The face of the target that this nanobody covers runs across neighbouring strands and the loops beside them, mixing exposed aromatic rings, paired glutamines, a few charged side chains and a small nonpolar patch. The target is a galectin from Diprotodontia, a member of a family known for binding β-galactoside sugars. Structures and binding verdicts alike come from computation, not from experiment. Residues are numbered sequentially along each chain as shown, not by an antibody scheme.

Target sequence: MPQNMYIQELDLHHGALIKIKGDILPNASVFKINLGKDQQKLGFHYNARFNYYGDLHTIICNDLSEARWGTEQRERNFPYVKGTTVEICISFEETAYKVTTHDGYEFTFPNRLQLEKLEFASFQGDFNVRKVDFD
Starting binder sequence: QVQLVESGGGLVQAGGSLRLSCTASGRIDEIEWHAWFRQAPGKEREFLATVYFFIGYQYYMDSVKGRFTISRDKGKNTVYLQMDSLKPEDTAVYYCTASFFESPTSTYWGQGTQVTVSS

The two are predicted to dock like this:
Amino acid sequence: MPQNMYIQELDLHHGALIKIKGDILPNASVFKINLGKDQQKLGFHYNARFNYYGDLHTIICNDLSEARWGTEQRERNFPYVKGTTVEICISFEETAYKVTTHDGYEFTFPNRLQLEKLEFASFQGDFNVRKVDFD
Amino acid sequence: QVQLVESGGGLVQAGGSLRLSCTASGRIDEIEWHAWFRQAPGKEREFLATVYFFIGYQYYMDSVKGRFTISRDKGKNTVYLQMDSLKPEDTAVYYCTASFFESPTSTYWGQGTQVTVSS
């Protein structure tokens, strides 16, 4: 069973670096990382899809506020292999979230909700979190 | 594809109650959360409440907190909005929506159900 992890009462400000180390399941279909204020105020939703109906090896980013999703940003660089351990680094900046993966690829997702602080994080789906460091 | 059908709207006197239903059909992945919205004439669609049944997280906007409650019938893929102590300002078309745990970040809307609260 994939494990979900929810972290509340974070106090992360612009410039914070979030380092996640975890294991992708051998039969992974999807995993998600969420950063925001609470369950329904996500400044950054990161959705990695290995083989989901119509989406093969695609990363989808979005934001969520009060049960409304924003406009999807789709990234075609997909650095993940099922059954491997990976490290994902997310920098929370004033205007964007900057994602860096082990292959050196880097992209940004705009801070469209203009969050000043991250108070909530979750890690869901076919991804077992080994370690999360907040700097 | 997922279809959402709202029902149970109608005319009710102020102070009264109604229970709205929302039935999901079609391809059904595990639903992560449900939400209800309403839209009064000439206004934009307003978020009211959300619930995550599996983790027990709930949130209600102040305008409806304590008067509205989301519940579900697990065996029938039906979500309810129990509306008590209704006021004329609750008059609107009510919409349900849902987000699926493994699905795209898209909002699925039904056609809505009209609620009219007379003074």
């Amino acid at each position: 069973m994939p494990q979900n992890m929810y972290i509340q009462e974070l106090d992360l400000h612009h410039g914070a670096l979030i380092k996640i180390k975890g294991d992708i399941l051998p039969n992974a279909s999807v995993f998600k990382i969420n950063l925001g204020k609470d369950q329904q105020k996500l400044g950054f939703h990161y959705n990695a899809r290995f083989n989901y109906y119509g989406d093969l090896h695609t990363i989808i980013c979005n934001d969520l506020s009060e049960a409304r999703w924003g406009t999807e940003q789709r990234e075609r660089n997909f650095p993940y292999v099922k059954g491997t351990t990976v490290e994902i680094c997310i920098s929370f900046e004033e205007t964007a979230y900057k994602v860096t993966t082990h292959d050196g690829y880097e992209f940004t997702f705009p801070n469209r909700l203009q969050l000043e602080k991250l108070e909530f994080a979750s890690f869901q789906g076919d991804f077992n979190v080994r370690k999360v460091d907040f700097d | 594809q997922v279809q959402l059908v709202e029902s149970g709207g109608g005319l009710v006197q102020a102070g009264g109650s109604l229970r709205l239903s929302c039935t999901a059909s079609g391809r059904i992945d595990e639903i992560e959360w449900h939400a209800w919205f309403r839209q009064a004439p000439g206004k934009e669609r307003e978020f009211l409440a959300t619930v995550y049944f599996f983790i027990g997280y709930q949130y209600y906007m102040d305008s409806v907190k304590g008067r509205f409650t989301i519940s579900r019938d697990k065996g029938k893929n039906t979500v309810y909005l129990q509306m008590d102590s209704l006021k004329p300002e609750d008059t609107a078309v009510y919409y349900c929506t849902a987000s699926f745990f493994e699905s795209p970040t898209s909002t699925y809307w039904g056609q809505g159900t009209q609620v009219t609260v007379s003074s």

On the target, the strands contribute Y6, V30, K32, H45, N47, R49 and Q124, and the loops Q39, Q40, Y52, Y53, L64, A67, R68, W69 and E72. In the starting model, binder E32 (CDR1) formed a salt bridge with target K32, and W33 beside it packed against L64 and A67. In CDR2, binder Y52 and Y57 lay on the glutamines and I55 on Y6. CDR3 reached V30, R49, W69 and E72, while framework residues F37, R45 and F47 met the loop from E66 to R68. This design was the first parent; each step below was judged against the parent of its time.

The first step combined three mutations: E32A in CDR1 with F100M and E102Q in CDR3. The set was strongly disfavored by the calculation, and the parent stood. Binder E32 had paired with target K32 and hydrogen-bonded to Q124, E102 had packed on V30 and Y52, and F100 had only grazed K32. The variant was not placed with confidence, so its new contacts cannot be read. Alanine carries no charge to answer K32, which may have contributed, but the three changes cannot be separated.

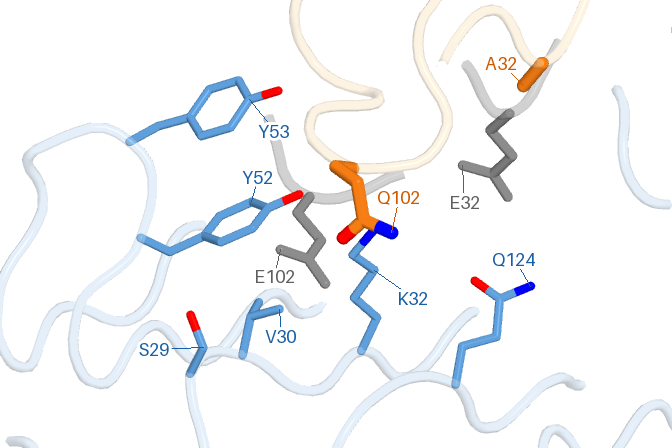
Binder mutations E32A and E102Q near target K32, V30, Y52 and Q124, with the old side chains in gray, the new ones in orange and the target's residues in blue. In every panel, a dashed line is a polar contact in that particular model; only those that persist from model to model count as bonds in the text.

S103D and T107N, both in CDR3, were then introduced together. The pair was predicted to boost binding and became the new parent. S103 had made a backbone hydrogen bond to R49; D103 lost it and merely skimmed R49 and Y52. N107 gained more, packing on R68 and W69 and hydrogen-bonding through its side chain to the backbone of W69, where T107 had made only slight contact. An acid near R49 is a reasonable charge match, though the model does not show which mutation mattered more.

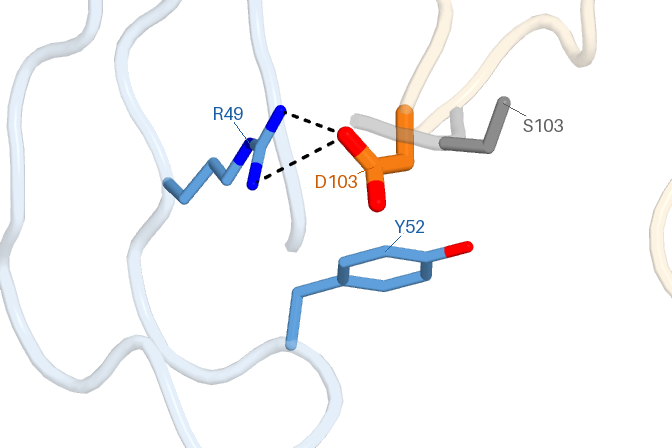
Binder mutation S103D beside target R49 and Y52.

The next step joined Y57S in CDR2 to F101N and P104M in CDR3. Binding was predicted to diminish sharply, and the parent was kept. S57 lost the packing of Y57 on Q39, probably because serine is too small to replace the ring. N101 gave up the packing of F101 on K32, Q124 and G125, and its backbone hydrogen bond moved from K32 to R49. M104, by contrast, gained packing on H45, I60 and W69 and backbone hydrogen bonds to N62 and E72. Those gains did not rescue the set.

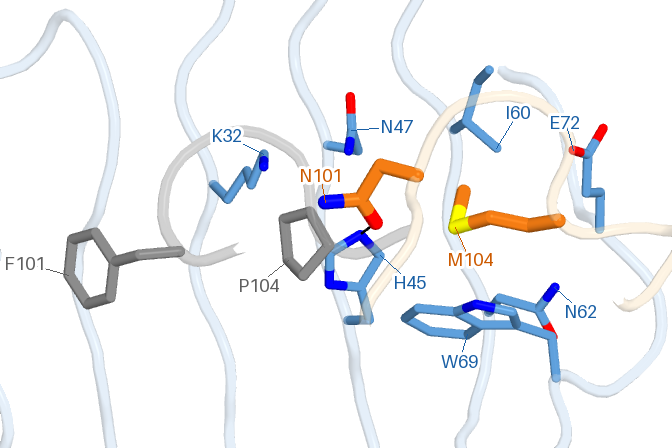
Binder mutations F101N and P104M near target K32, H45, W69 and E72, with the old binder laid onto the new pose.

I55T in CDR2 was tested with E102F and T105S in CDR3. This combination was favored by the calculation, and all three mutations were carried forward. F102 kept the packing of E102 on V30 and Y52, extended it to K32, Q124 and G125, and added backbone hydrogen bonds to N47 and R49. T55 stayed on Y6 and gained packing and a hydrogen bond at Q39. S105 kept the hydrogen bond to E72 but lost the packing on H45, N62 and W69. The larger aromatic surface of F102 is a plausible contributor, but the gain belongs to the set.

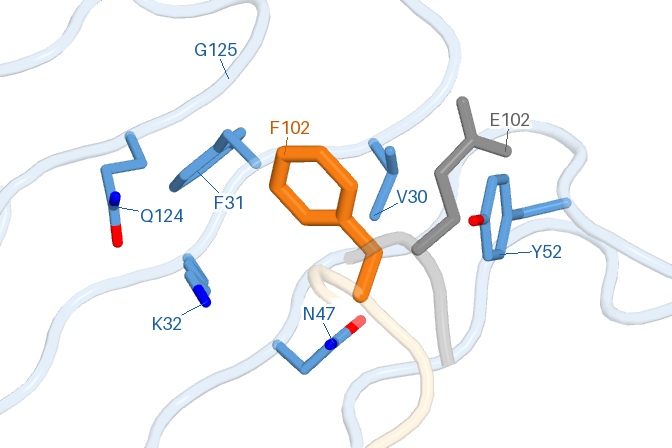
Binder mutation E102F among target V30, K32, N47, Y52, Q124 and G125.

S99N and F102L, both in CDR3, formed the following step. The calculation disfavored them, leaving the parent unchanged. N99 preserved the hydrogen bond of S99 to W69. L102 still packed on V30, K32 and Y52 but no longer on Q124 or G125, and it lost the backbone hydrogen bond to R49. Leucine lacks the aromatic ring of phenylalanine, which may explain the reduced coverage.

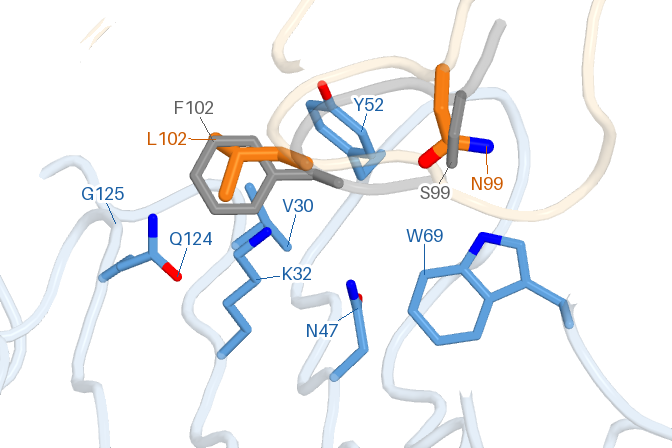
Binder mutations S99N and F102L near target W69, V30, K32, Y52 and Q124.

W33E in CDR1 was paired with F102W in CDR3. Predicted binding fell by a large margin, and neither mutation was kept. In the parent, W33 packed on L64 and A67, while F102 held its broad contact around V30 and Y52. No reliable placement emerged for the variant, so the new contacts remain unknown. A charged glutamate is a poor substitute for tryptophan against nonpolar L64 and A67, but the share due to F102W cannot be isolated.

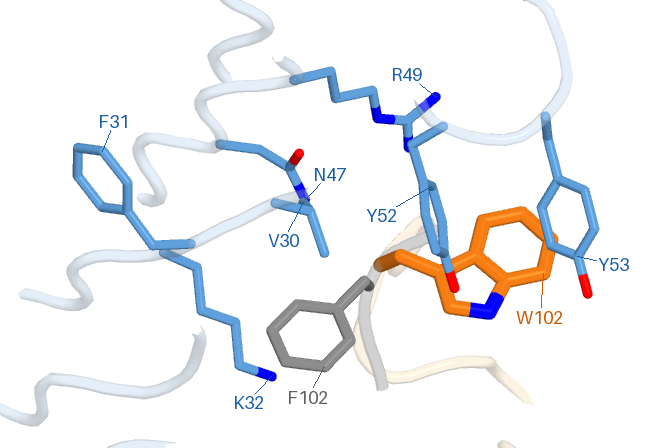
Binder mutation F102W near target V30, K32, N47, R49 and Y52, with the variant laid onto the parent's pose.

Another step brought together Y57W in CDR2 and S99P and F102L in CDR3. It was strongly disfavored by the calculation, so the parent remained. W57 kept the packing on Q39 and Q40 and added D38. P99, however, lost the hydrogen bond to W69, as expected when the serine hydroxyl is removed. L102 packed only on Y53 and kept one backbone hydrogen bond, to R49. Nearby, D103 lost its salt bridge with R49 and came close to E72, which has the same charge.

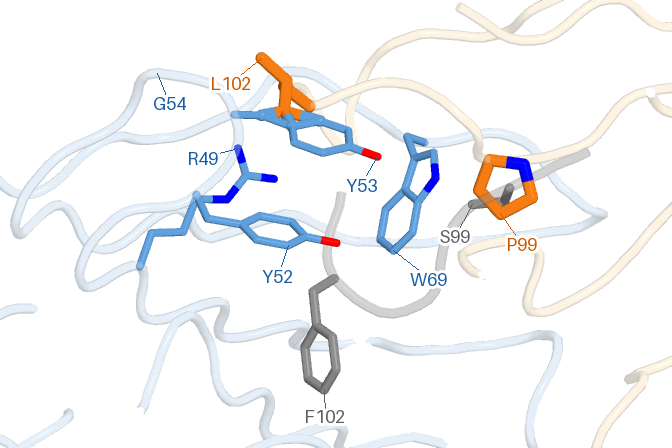
Binder mutations S99P and F102L near target W69, R49, Y52 and Y53, with the old binder laid onto the new pose.

E30M in CDR1 was combined with Y52P and T55A in CDR2. The calculation gave a large predicted loss of binding, and the parent was retained. E30 had packed on Y53 and hydrogen-bonded to it; M30 made no lasting contact. P52 only grazed Q39 and Q40, where Y52 had packed and hydrogen-bonded, and A55 lost the contact with Y6 and the hydrogen bond to Q39. All three replacements removed polar groups that had been in use, a likely but unseparated cause.

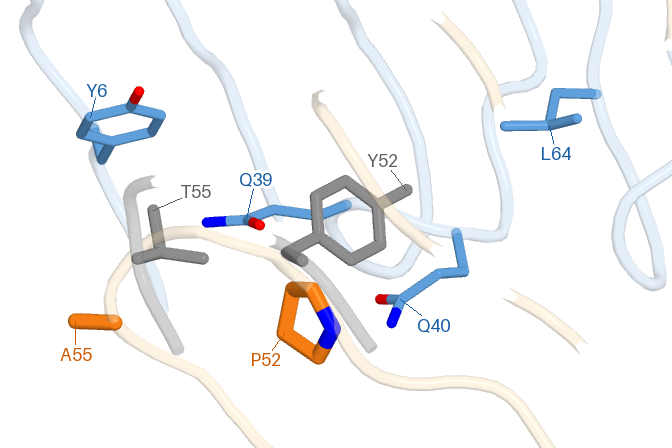
Binder mutations Y52P and T55A near target Q39, Q40 and Y6.

Next came R27Y in CDR1, Y57R in CDR2 and P104E in CDR3. Together they were predicted to diminish binding severely, and none was adopted. Y27 lost the packing of R27 on Y53, and R57 exchanged the packing of Y57 on Q39 and Q40 for a hydrogen bond to Q39. E104 kept the contacts of P104 with H45 and W69 and gained a salt bridge with K32. Binder E32 already offered that lysine a negative charge, so a second acid may have added little.

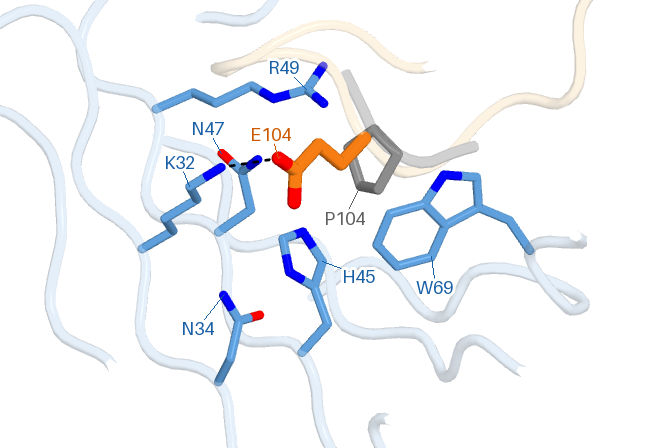
Binder mutation P104E near target K32, H45 and W69.

E32F in CDR1 was tested alone. It was strongly disfavored by the calculation, and E32 stayed in the parent. E32 had formed a salt bridge with target K32; the phenylalanine variant could not be positioned reliably, so its contacts are unknown. Phenylalanine has no charge to offer the lysine, which probably accounts for at least part of the loss.

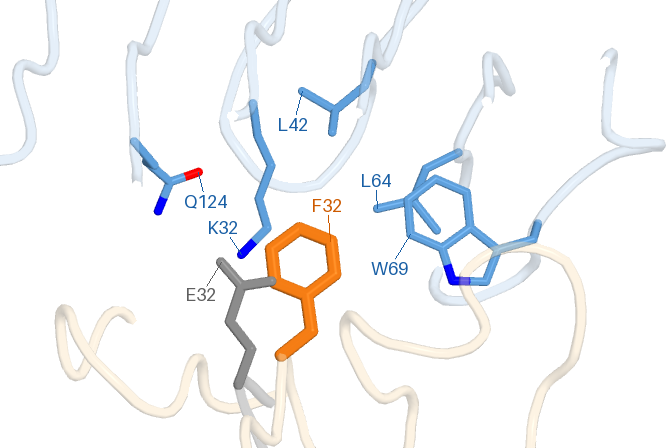
Binder mutation E32F near target K32, L64, W69 and Q124.

Y52F, in CDR2, was also a single mutation. It was favored by the calculation and carried into a new parent. Y52 had packed on Q39 and Q40 and hydrogen-bonded to the Q40 side of this pair and to the backbone of Q39. F52 kept the packing but lost both hydrogen bonds. Elsewhere, R27 gained a hydrogen bond to Y53 and Y59 packed on Q40, while T50 left Q40. These contacts do not fully explain the gain; they suggest only that the ring matters more here than the hydroxyl.

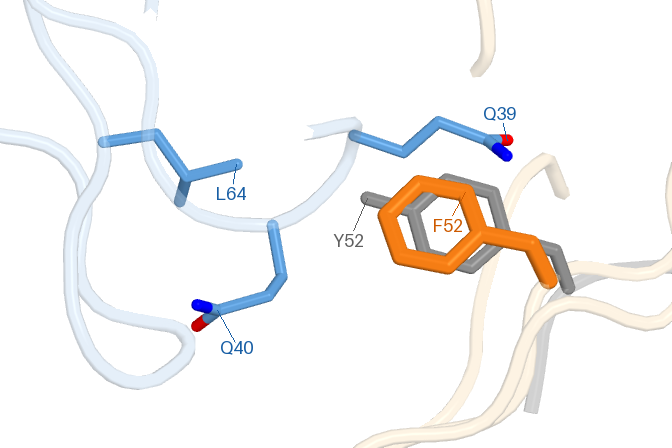
Binder mutation Y52F over target Q39 and Q40, with L64 nearby.

A35Q in CDR1 was joined by F102T and P104F in CDR3. A large drop in binding was predicted, and the parent was unchanged. A35 had only skimmed A67, F102 had packed widely from V30 to G125, and P104 had packed on H45 and W69. With no dependable pose for the variant, the replacements cannot be followed in detail. Threonine is smaller than phenylalanine and not aromatic, a possible weakness at position 102.

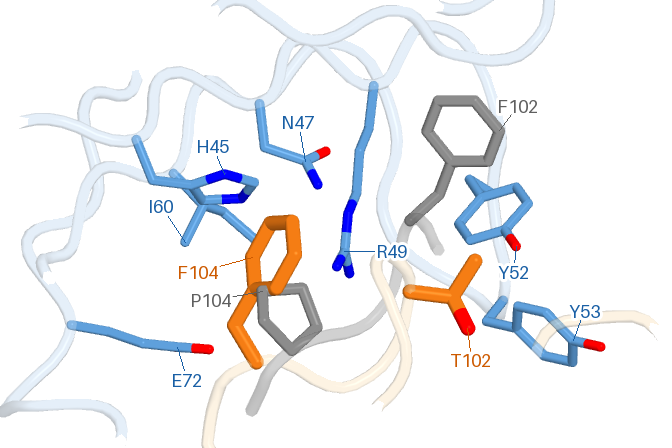
Binder mutations F102T and P104F near target H45, N47, R49 and Y52, with the variant laid onto the parent's pose.

W33F in CDR1, Y57T in CDR2 and S106K in CDR3 were then combined. The set was disfavored by the calculation, and the parent was kept. F33 retained the packing of W33 on L64, A67 and W69. T57 only brushed Q39, whereas Y57 had packed on D38, Q39 and Q40 and hydrogen-bonded to D38. K106 scarcely reached W69, a residue S106 had not contacted. The small threonine is the clearest local loss, though not a proven cause.

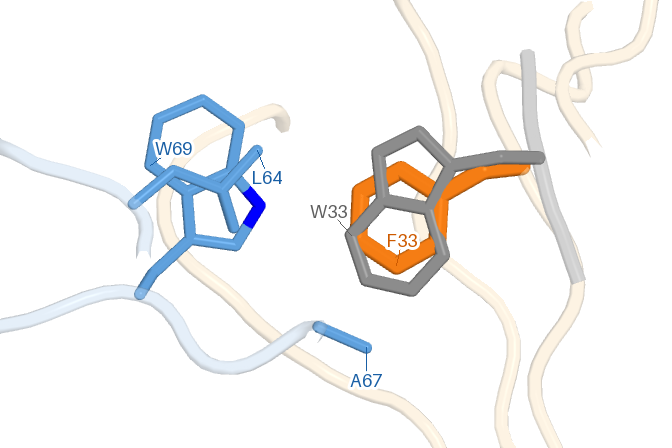
Binder mutation W33F against target L64, A67 and W69.

F101Y and F102I altered neighbouring CDR3 positions. The pair was predicted to diminish binding, so both phenylalanines stayed. Y101 lost the backbone hydrogen bond to K32 and the packing on Q124, though it now packed on K32 and Y52. I102 kept only its backbone hydrogen bond to R49, without the packing made by F102. Isoleucine, lacking an aromatic ring, appears a poorer fit at position 102, but the two changes were not separated.

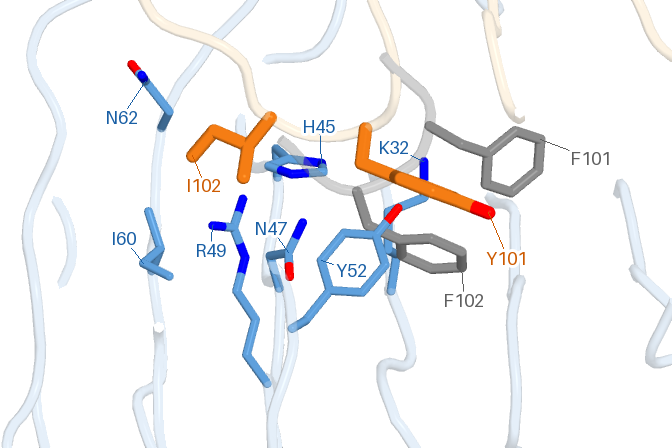
Binder mutations F101Y and F102I near target K32, N47, R49 and Y52, with the old binder laid onto the new pose.

F102N and P104L, also in CDR3, made up a further step. The calculation disfavored this pair, and the parent was retained. N102 packed on V30, N47 and Y52 and formed a side-chain hydrogen bond to N47, but lost K32, Q124 and G125. L104 widened its packing to H45, N47, I60, W69 and E72, while its backbone hydrogen bond shifted from W69 to N62. D103 lost its salt bridge with R49. Asparagine's smaller, polar side chain may not replace the aromatic packing of F102.

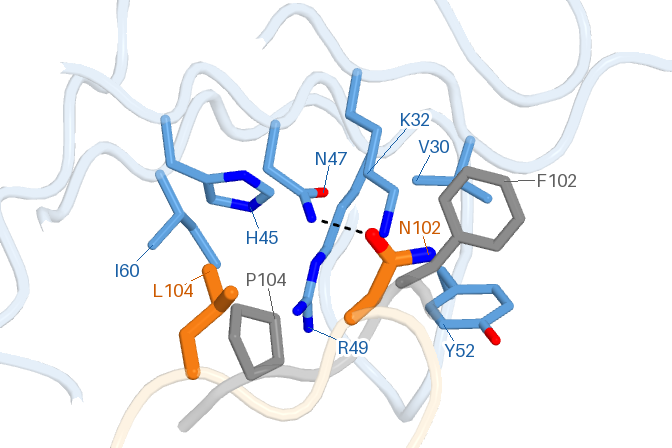
Binder mutations F102N and P104L near target V30, N47, Y52, H45 and I60.

The overall best design was therefore the parent created by Y52F, which also carried I55T, E102F, S103D, T105S and T107N. The calculation strongly favored it over the starting design, with a confidently modelled interface.

Final binder sequence: QVQLVESGGGLVQAGGSLRLSCTASGRIDEIEWHAWFRQAPGKEREFLATVFFFTGYQYYMDSVKGRFTISRDKGKNTVYLQMDSLKPEDTAVYYCTASFFFDPSSNYWGQGTQVTVSS

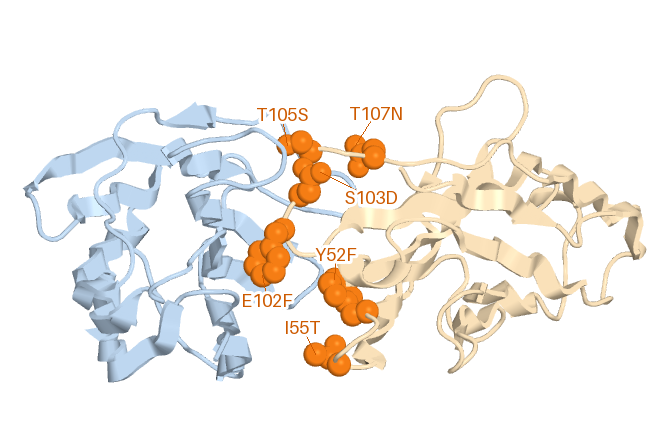
The whole final complex, with the target in pale blue, the binder in pale orange and the side chains that differ from the start as orange spheres.

The predictions favor a binder that meets this target with a few well-placed aromatic rings and matched charges. The clearest requirement is an acid at binder position 32, facing target K32: phenylalanine there failed on its own, and alanine failed within a set. At position 52, an aromatic ring over Q39 and Q40 is favored, and the single change to phenylalanine indicates that the tyrosine hydroxyl is dispensable.

The other lessons rest on combined mutations and are less certain. Phenylalanine at position 102 is the preferred centre of CDR3, packing around V30 and Y52; sets replacing it with leucine, tryptophan, threonine, isoleucine or asparagine all lost. Tryptophan at 33 suits the nonpolar patch of L64 and A67, where a charge should be avoided. Tyrosine at 57 is the safest choice beside D38 and the glutamines, since sets with serine, tryptophan, arginine or threonine all fared worse. Aspartate at 103 can pair with R49, and small hydroxyl side chains at 55, 99 and 105 can serve Q39, W69 and E72.

Proline at 104 is best left alone: methionine, glutamate and leucine all gained contacts there, yet their sets lost, as did the one with phenylalanine. More contact at one position is therefore no assurance of better predicted binding, especially when neighbouring contacts are given up.